Tuning a minibinder against FliS

The flagellar export chaperone FliS from Bacillota presents a helical surface on which nonpolar and charged side chains lie close together. A binder has to cover such a surface while paying for every polar group it takes away from water.

The target sequence: MDYRNVSNVYKQNQILNATPKKLVVMLYEGAIKNLKLAELSAAEKKIEQTSNALIKAQDIIQELMATLDFKNGGEVAESLNQLYDYFITELINANRSKDPESIKKIRIPLEELRDTWLEI

The starting binder, 68 residues long: MSEEEKAERAKERFLKALDYLEETGEGKKLRESVRKMVGAAFVKALKHLEPDSRSERLKRAVREFVLR

Backbone model:
Amino acid sequence: MDYRNVSNVYKQNQILNATPKKLVVMLYEGAIKNLKLAELSAAEKKIEQTSNALIKAQDIIQELMATLDFKNGGEVAESLNQLYDYFITELINANRSKDPESIKKIRIPLEELRDTWLEI
Amino acid sequence: MSEEEKAERAKERFLKALDYLEETGEGKKLRESVRKMVGAAFVKALKHLEPDSRSERLKRAVREFVLR
């Protein structure tokens, strides 16, 4: 049996049964994973790998931003919108500079946001 | 830990993330507004951002950007 096929079935079941909160956390984890990869690859001067990881993190954050509910989320939704906009701007800047410290400055607040969801 | 304590911890973590916003008029106003919220109100607002009517979109995003 192909272990990749078993793993894929397991991942599909995680999605099908996931709560909305779990899905949001999975997106945060994906963005953080890509930022960690980008930090390491930038420090090793692997330019293309760094760019690809930053773009994937950016895509995830754009998707989170697109799902915000300003009607019911009020000031919290507006705060998240400003944070996500800030992250997108800083991801673009970090992709130009390839500076690992610039990437870390995005990852740390994103981890705090993930932990916010995990706390509730 | 009580639900009240969890809610206050969640709010404090969110405020730490907000500290990364520029100290402009809008960023400052939003930080102060969140800081004034009772933890329970903060959690209620945050839970509205769990997109139950949009869960298929989030499932697609996880499939495309996380599990690919």
């Amino acid at each position: 049996m192909d272990y990749r096929n078993v793993s894929n079935v397991y991942k599909q079941n995680q999605i099908l049964n996931a709560t909305p909160k779990k899905l949001v956390v999975m997106l945060y984890e994906g963005a953080i994973k890509n930022l960690k990869l980008a930090e390491l690859s930038a420090a090793e001067k692997k330019i293309e790998q760094t760019s690809n990881a930053l773009i994937k993190a950016q895509d995830i954050i754009q998707e989170l931003m697109a799902t915000l509910d300003f009607k019911n989320g009020g000031e919290v939704a507006e705060s998240l919108n400003q944070l996500y906009d800030y992250f997108i701007t800083e991801l673009i800047n970090a992709n130009r500079s390839k500076d690992p410290e610039s990437i870390k400055k995005i990852r740390i607040p994103l981890e705090e946001l993930r932990d916010t969801w995990l706390e509730i | 830990m009580s639900e009240e304590e969890k809610a206050e911890r969640a709010k404090e973590r969110f405020l730490k993330a907000l500290d990364y916003l520029e100290e402009t008029g809008e960023g400052k106003k939003l930080r102060e507004s969140v800081r004034k919220m009772v933890g329970a109100a903060f959690v209620k607002a945050l839970k509205h951002l769990e997109p139950d009517s949009r869960s298929e979109r989030l499932k697609r995003a996880v499939r495309e950007f996380v599990l690919r």

All structures here are computed, and every verdict on binding is a prediction from a modeled interface, not a measurement. Mutations are always in the binder. Each mutant is made from, and compared with, the best binder so far, called the working design.

1. What does L18E/K59F do to affinity for the target? It sharply reduces predicted affinity. Binder Leu18 normally rests on target Ser79 and Leu83, and binder Lys59 on target Ile15 and Leu23. The mutant cannot be placed reliably, but a charge pressed against a leucine is a plausible cost.

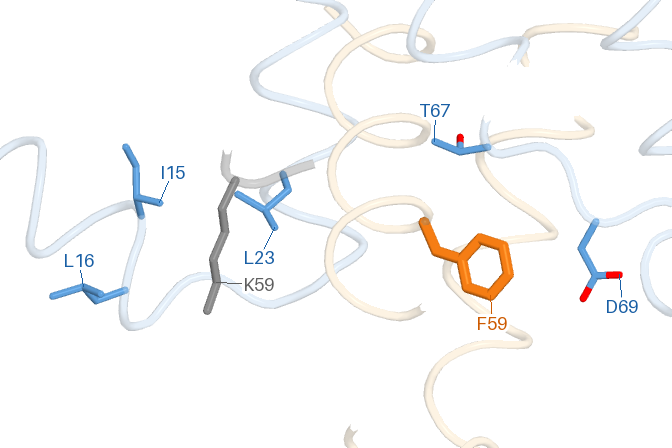
K59F, overlaid on the earlier pose near target Ile15 and Leu23, with the old side chain gray, the new one orange and target residues blue. In every panel, a dashed line is a polar contact in that particular model; the text follows the consensus of the predictions, so the two can differ.

2. Should I prioritize R57E/K59E when choosing binders to make? No, predicted binding falls steeply. Binder Arg57 forms a salt bridge with target Glu63, which a glutamate would probably repel. With no dependable model of the mutant, the part played by either mutation is uncertain.

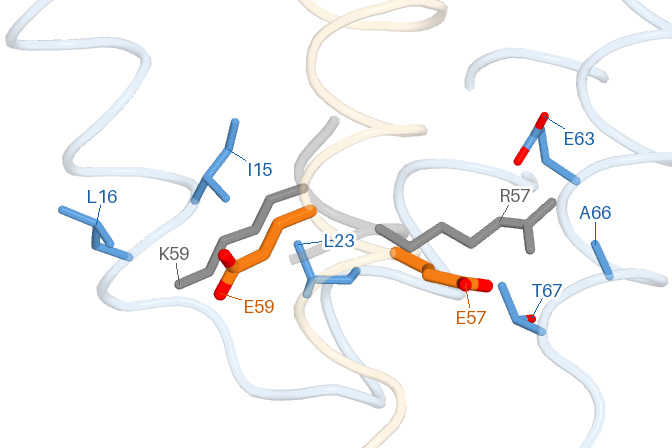
R57E/K59E near target Ile15, Leu23 and Glu63.

3. After A17I/L30F/R54D, does the binder hold on more or less avidly? Less avidly, the prediction suggests. Binder Ala17 sits against target Pro109 and Leu113, binder Leu30 against target Glu78 and Gln82, and binder Arg54 hydrogen-bonds to the target backbone. Crowding or lost hydrogen bonding could be responsible, though the mutant's placement is unresolved.

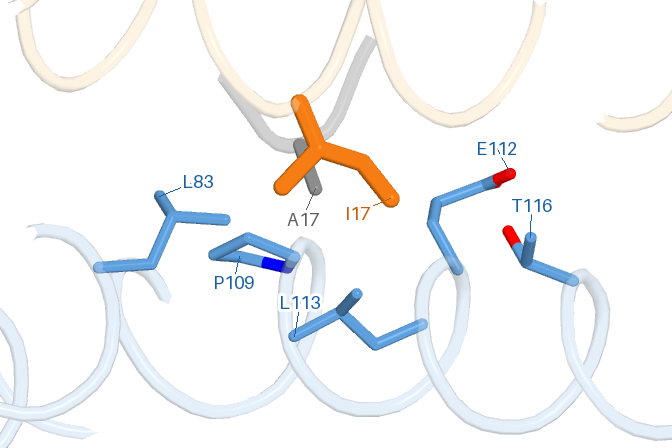
A17I near target Pro109 and Leu113.

4. What is the predicted binding consequence of A10Y/F42W/F65D? Decline, and a large one. Binder Ala10 touches target Glu119, binder Phe42 meets target Val76 and Thr116, and binder Phe65 covers target Asp59 and Ile60. No trustworthy pose emerges, so added bulk and an acid beside target Asp59 are only suspects.

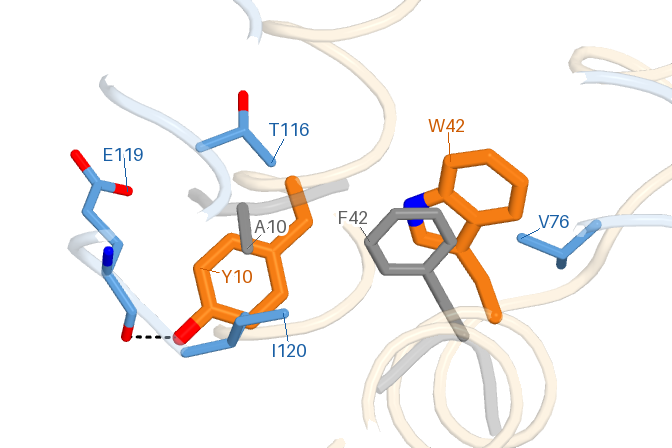
A10Y/F42W near target Val76, Thr116 and Glu119.

5. What does K29R/E50V do to affinity? It greatly raises predicted affinity, and this mutant becomes the working design. Binder Lys29 has no lasting partner, whereas Arg29 forms salt bridges with target Glu75 and Glu78. Binder Val50 stays against target Trp117 and trades target Lys21 for Pro20 and Val24, nonpolar neighbors that suit a valine. Either mutation, or both, may supply the gain.

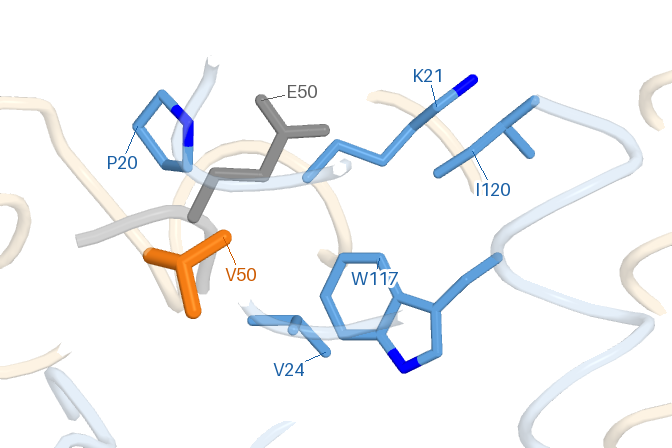
E50V near target Pro20, Lys21, Val24 and Trp117.

6. Does K6R/R29N deserve priority? No, binding is expected to fall. Binder Arg6 makes fuller contact with target Glu119 than the lysine does, but binder Asn29 gives up the salt bridges to target Glu75 and Glu78. That loss is the likelier cause.

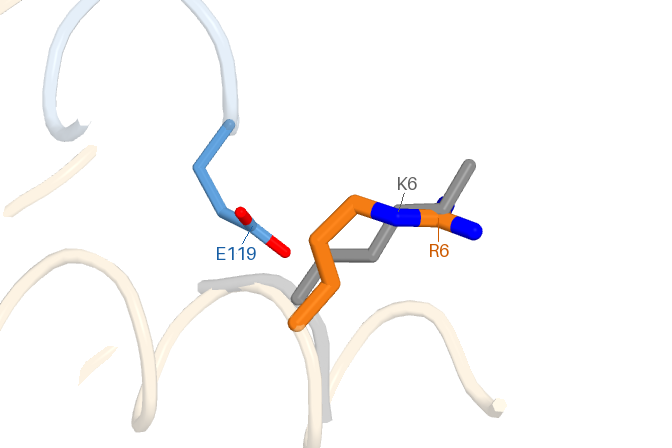
K6R beside target Glu119.

7. Is binding more or less avid after L49S/K59D/R63E? Apparently neither: predicted binding is about the same, and the working design stays. Binder Ser49 loses the leucine's contacts with target Leu68, Gly73 and Val76 but keeps a backbone hydrogen bond to target Asp69. Binder Asp59 and Glu63 lose hydrogen bonds to target Leu16 and Gln12, respectively. New ones elsewhere, such as binder Ser33 to target Glu75, may compensate.

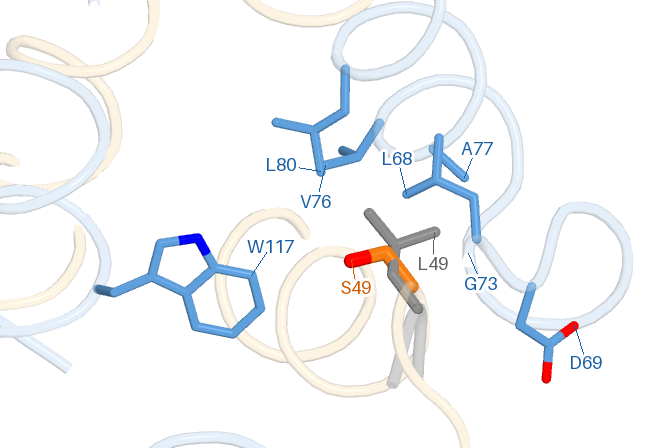
L49S near target Leu68, Asp69, Val76 and Ala77.

8. Which word sums up the effect of R13D/R54Q? Decline, predicted to be severe. Binder Arg13 pairs with target Glu112 and Asp115, while the aspartate loses both bridges and puts its negative charge near target Glu119. Binder Gln54 still touches target Thr67 but no longer hydrogen-bonds to its backbone. Both changes plausibly hurt.

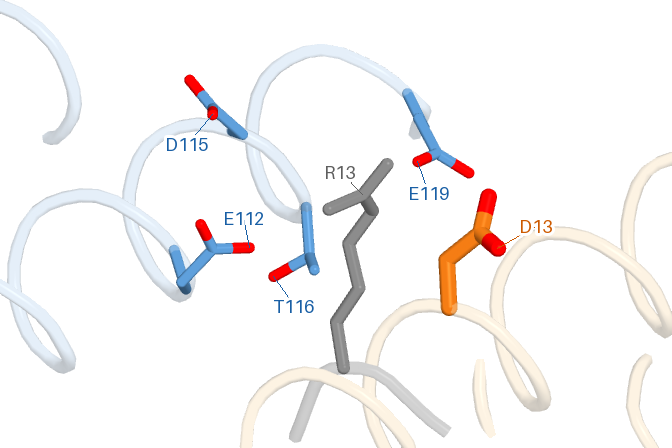
R13D near target Glu112, Asp115 and Glu119.

9. How does K6R/L21V affect affinity? It reduces the computed affinity. Binder Leu21 reaches target Gln82, Leu83 and Tyr86, but the shorter valine reaches only the tyrosine. The closer contact of binder Arg6 with target Glu119 seems not to make up for this.

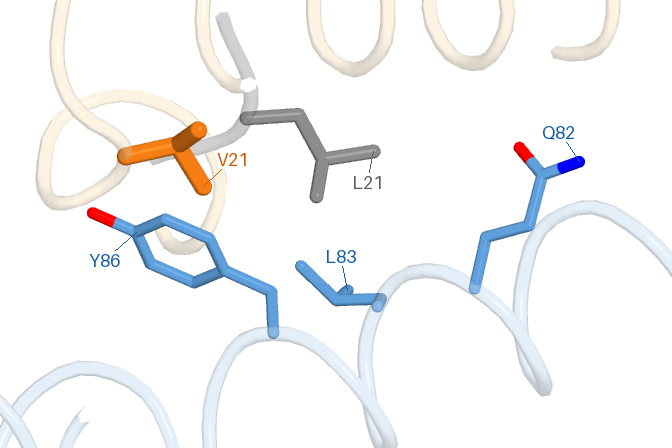
L21V near target Gln82, Leu83 and Tyr86.

10. Should K6R/V43I/V50E be among the first binders I make? No, modeled binding drops a long way. Binder Arg6 and Ile43 keep much the same contacts as the residues they replace. Binder Glu50 leaves target Pro20 and Val24 for Lys21, and binder Leu49 loses its backbone hydrogen bond to target Asp69. This suggests that the valine contributes to the gain in mutant 5, without isolating it.

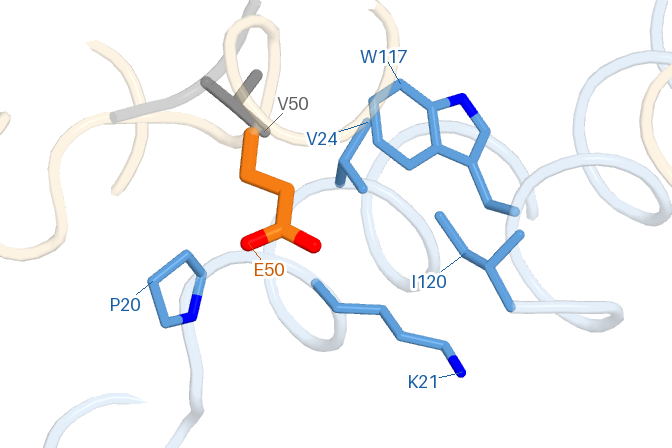
V50E near target Pro20, Lys21, Val24 and Trp117.

11. Does A17R/L30H/F42L bind more or less avidly? Far less avidly, by prediction. Arginine may not fit where binder Ala17 meets target Pro109 and Leu113. The other mutations may disturb binder Leu30 against target Gln82 and binder Phe42 against target Val76. The modeled complex is too uncertain to tell.

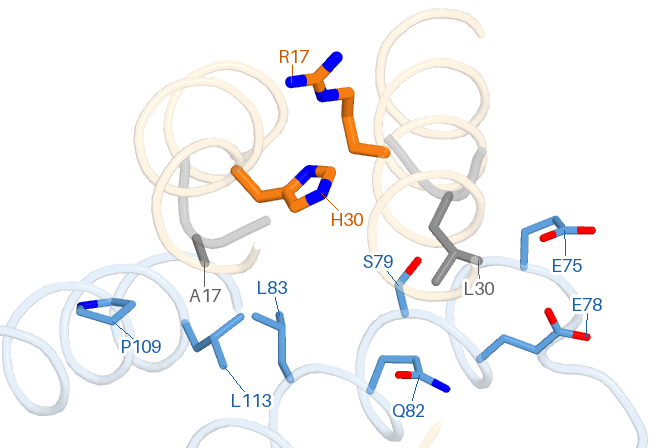
A17R/L30H, overlaid on the earlier pose near target Glu78, Gln82, Pro109 and Leu113.

12. What is the forecast for L30A/K59E/F65Y? Decline, by a wide margin. Binder Ala30 loses the leucine's contacts with target Glu78, Ser79 and Gln82. Binder Glu59 loses the hydrogen bond to target Leu16, while binder Tyr65 keeps the phenylalanine's neighbors. Since mutant 7 tolerates an acid at binder position 59, the missing leucine is a reasonable suspect.

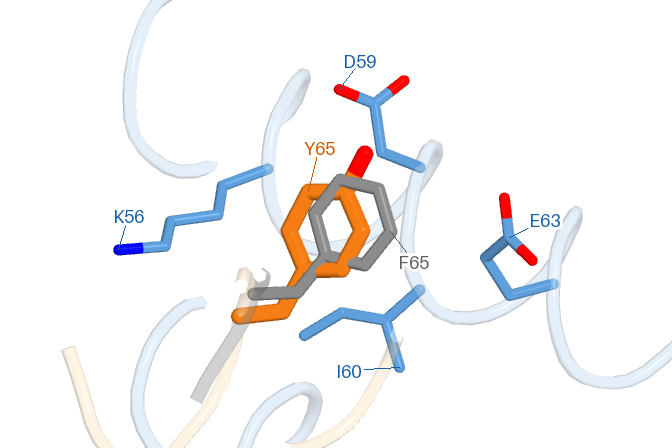
F65Y near target Asp59, Ile60 and Glu63.

13. What happens to affinity with A17L/S55G/R57A? It is predicted to fall heavily. Alanine cannot replace the salt bridge from binder Arg57 to target Glu63, leucine may crowd target Pro109 and Leu113, and glycine may loosen the binder's helix. No reliable pose is available to check these ideas.

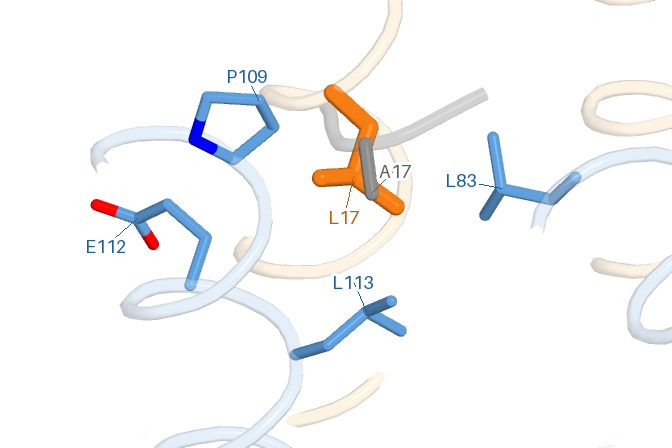
A17L near target Pro109 and Leu113.

14. Is R57E/R63E worth prioritizing? No, predicted binding is much weaker. Binder Glu57 loses the salt bridge to target Glu63 and only grazes target Thr67. The binder's own Glu63 keeps the arginine's contacts with target Gln12 and Ile15 and is tolerated in mutant 7, which points toward R57E.

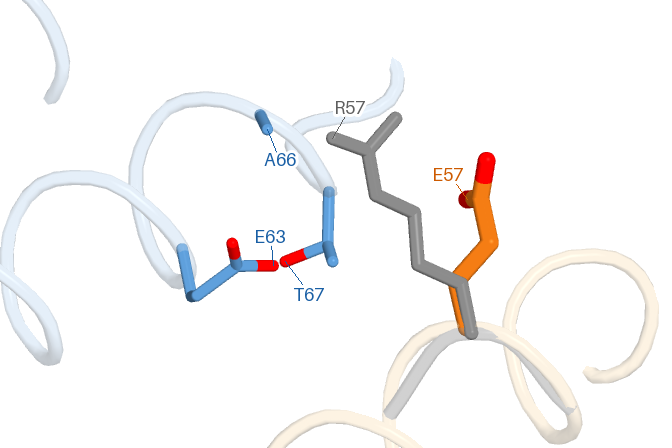
R57E near target Glu63, Ala66 and Thr67.

15. With L58V/V66L, is the target held more or less avidly? Less avidly, it seems from the model. Binder Leu58 nestles among target Pro20, Leu23, Val24 and Thr67, whereas valine merely brushes target Leu27, probably leaving a gap. At binder position 66, contact shifts from target Leu27 to Met26, which may also matter.

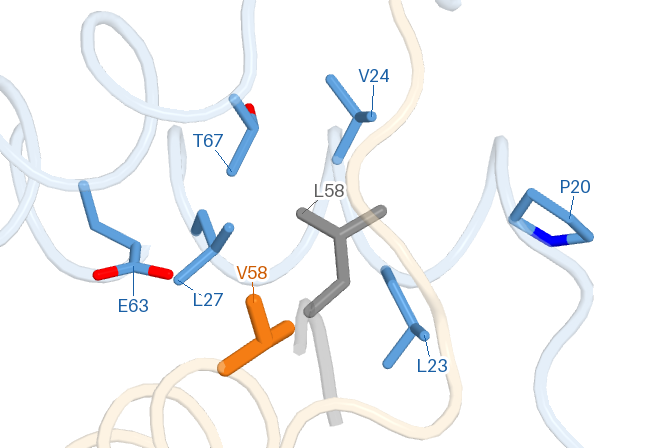
L58V near target Pro20, Leu23, Val24 and Leu27.

16. What verdict describes the binding consequence of K16R/L49S/L67T? Improvement, as predicted, and this mutant becomes the working design. Binder Arg16 forms a salt bridge with target Glu112, which the lysine only touches. Binder Ser49 keeps its backbone hydrogen bond to target Asp69 with less packing, and binder Thr67 largely withdraws from target Lys11 and Ile15. The new bridge is the most visible explanation, but it is never tested alone.

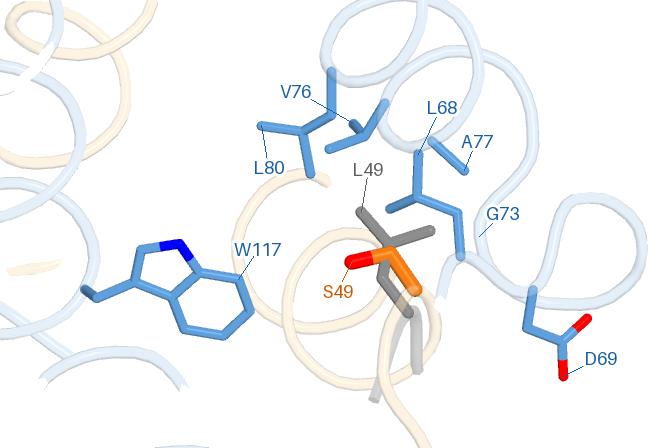
L49S near target Asp69, Val76 and Ala77.

The best design overall is mutant 16. It carries K16R/K29R/L49S/E50V/L67T relative to the starting binder and is predicted to bind far better.

Its sequence: MSEEEKAERAKERFLRALDYLEETGEGKRLRESVRKMVGAAFVKALKHSVPDSRSERLKRAVREFVTR

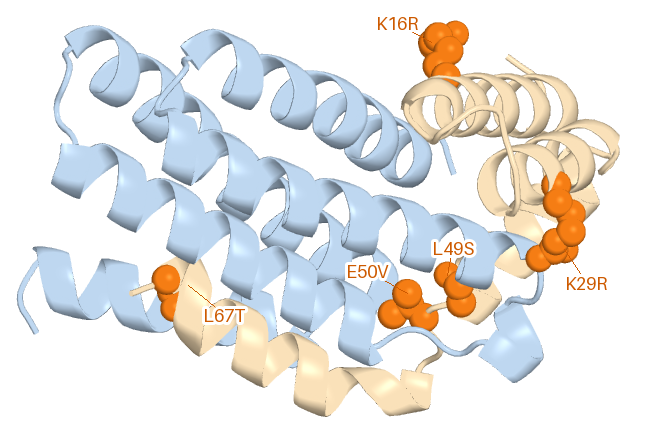
The final complex, with the target pale blue, the binder pale orange and the side chains that differ from the start as orange spheres.

What does this target want from a binder? The predictions favor arginines facing its acidic patches: binder positions 13 and 16 at the cluster around target Glu112, position 29 at target Glu75 and Glu78, and position 57 at target Glu63. They also favor nonpolar side chains that reach their partners: binder Val50 against target Val24 and Trp117, and leucines at binder positions 21, 30 and 58. Binder Phe14, Leu46 and Val62 also pack broadly, but are never varied.

The predictions disfavor acids at binder positions 13, 50 and 57, shortening those leucines, and enlarging binder Ala17. Binder Leu18, Phe42 and Phe65 look safest left alone, while binder positions 49, 59, 63 and 67 appear more forgiving. Because every mutant combines mutations, each of these preferences remains an inference.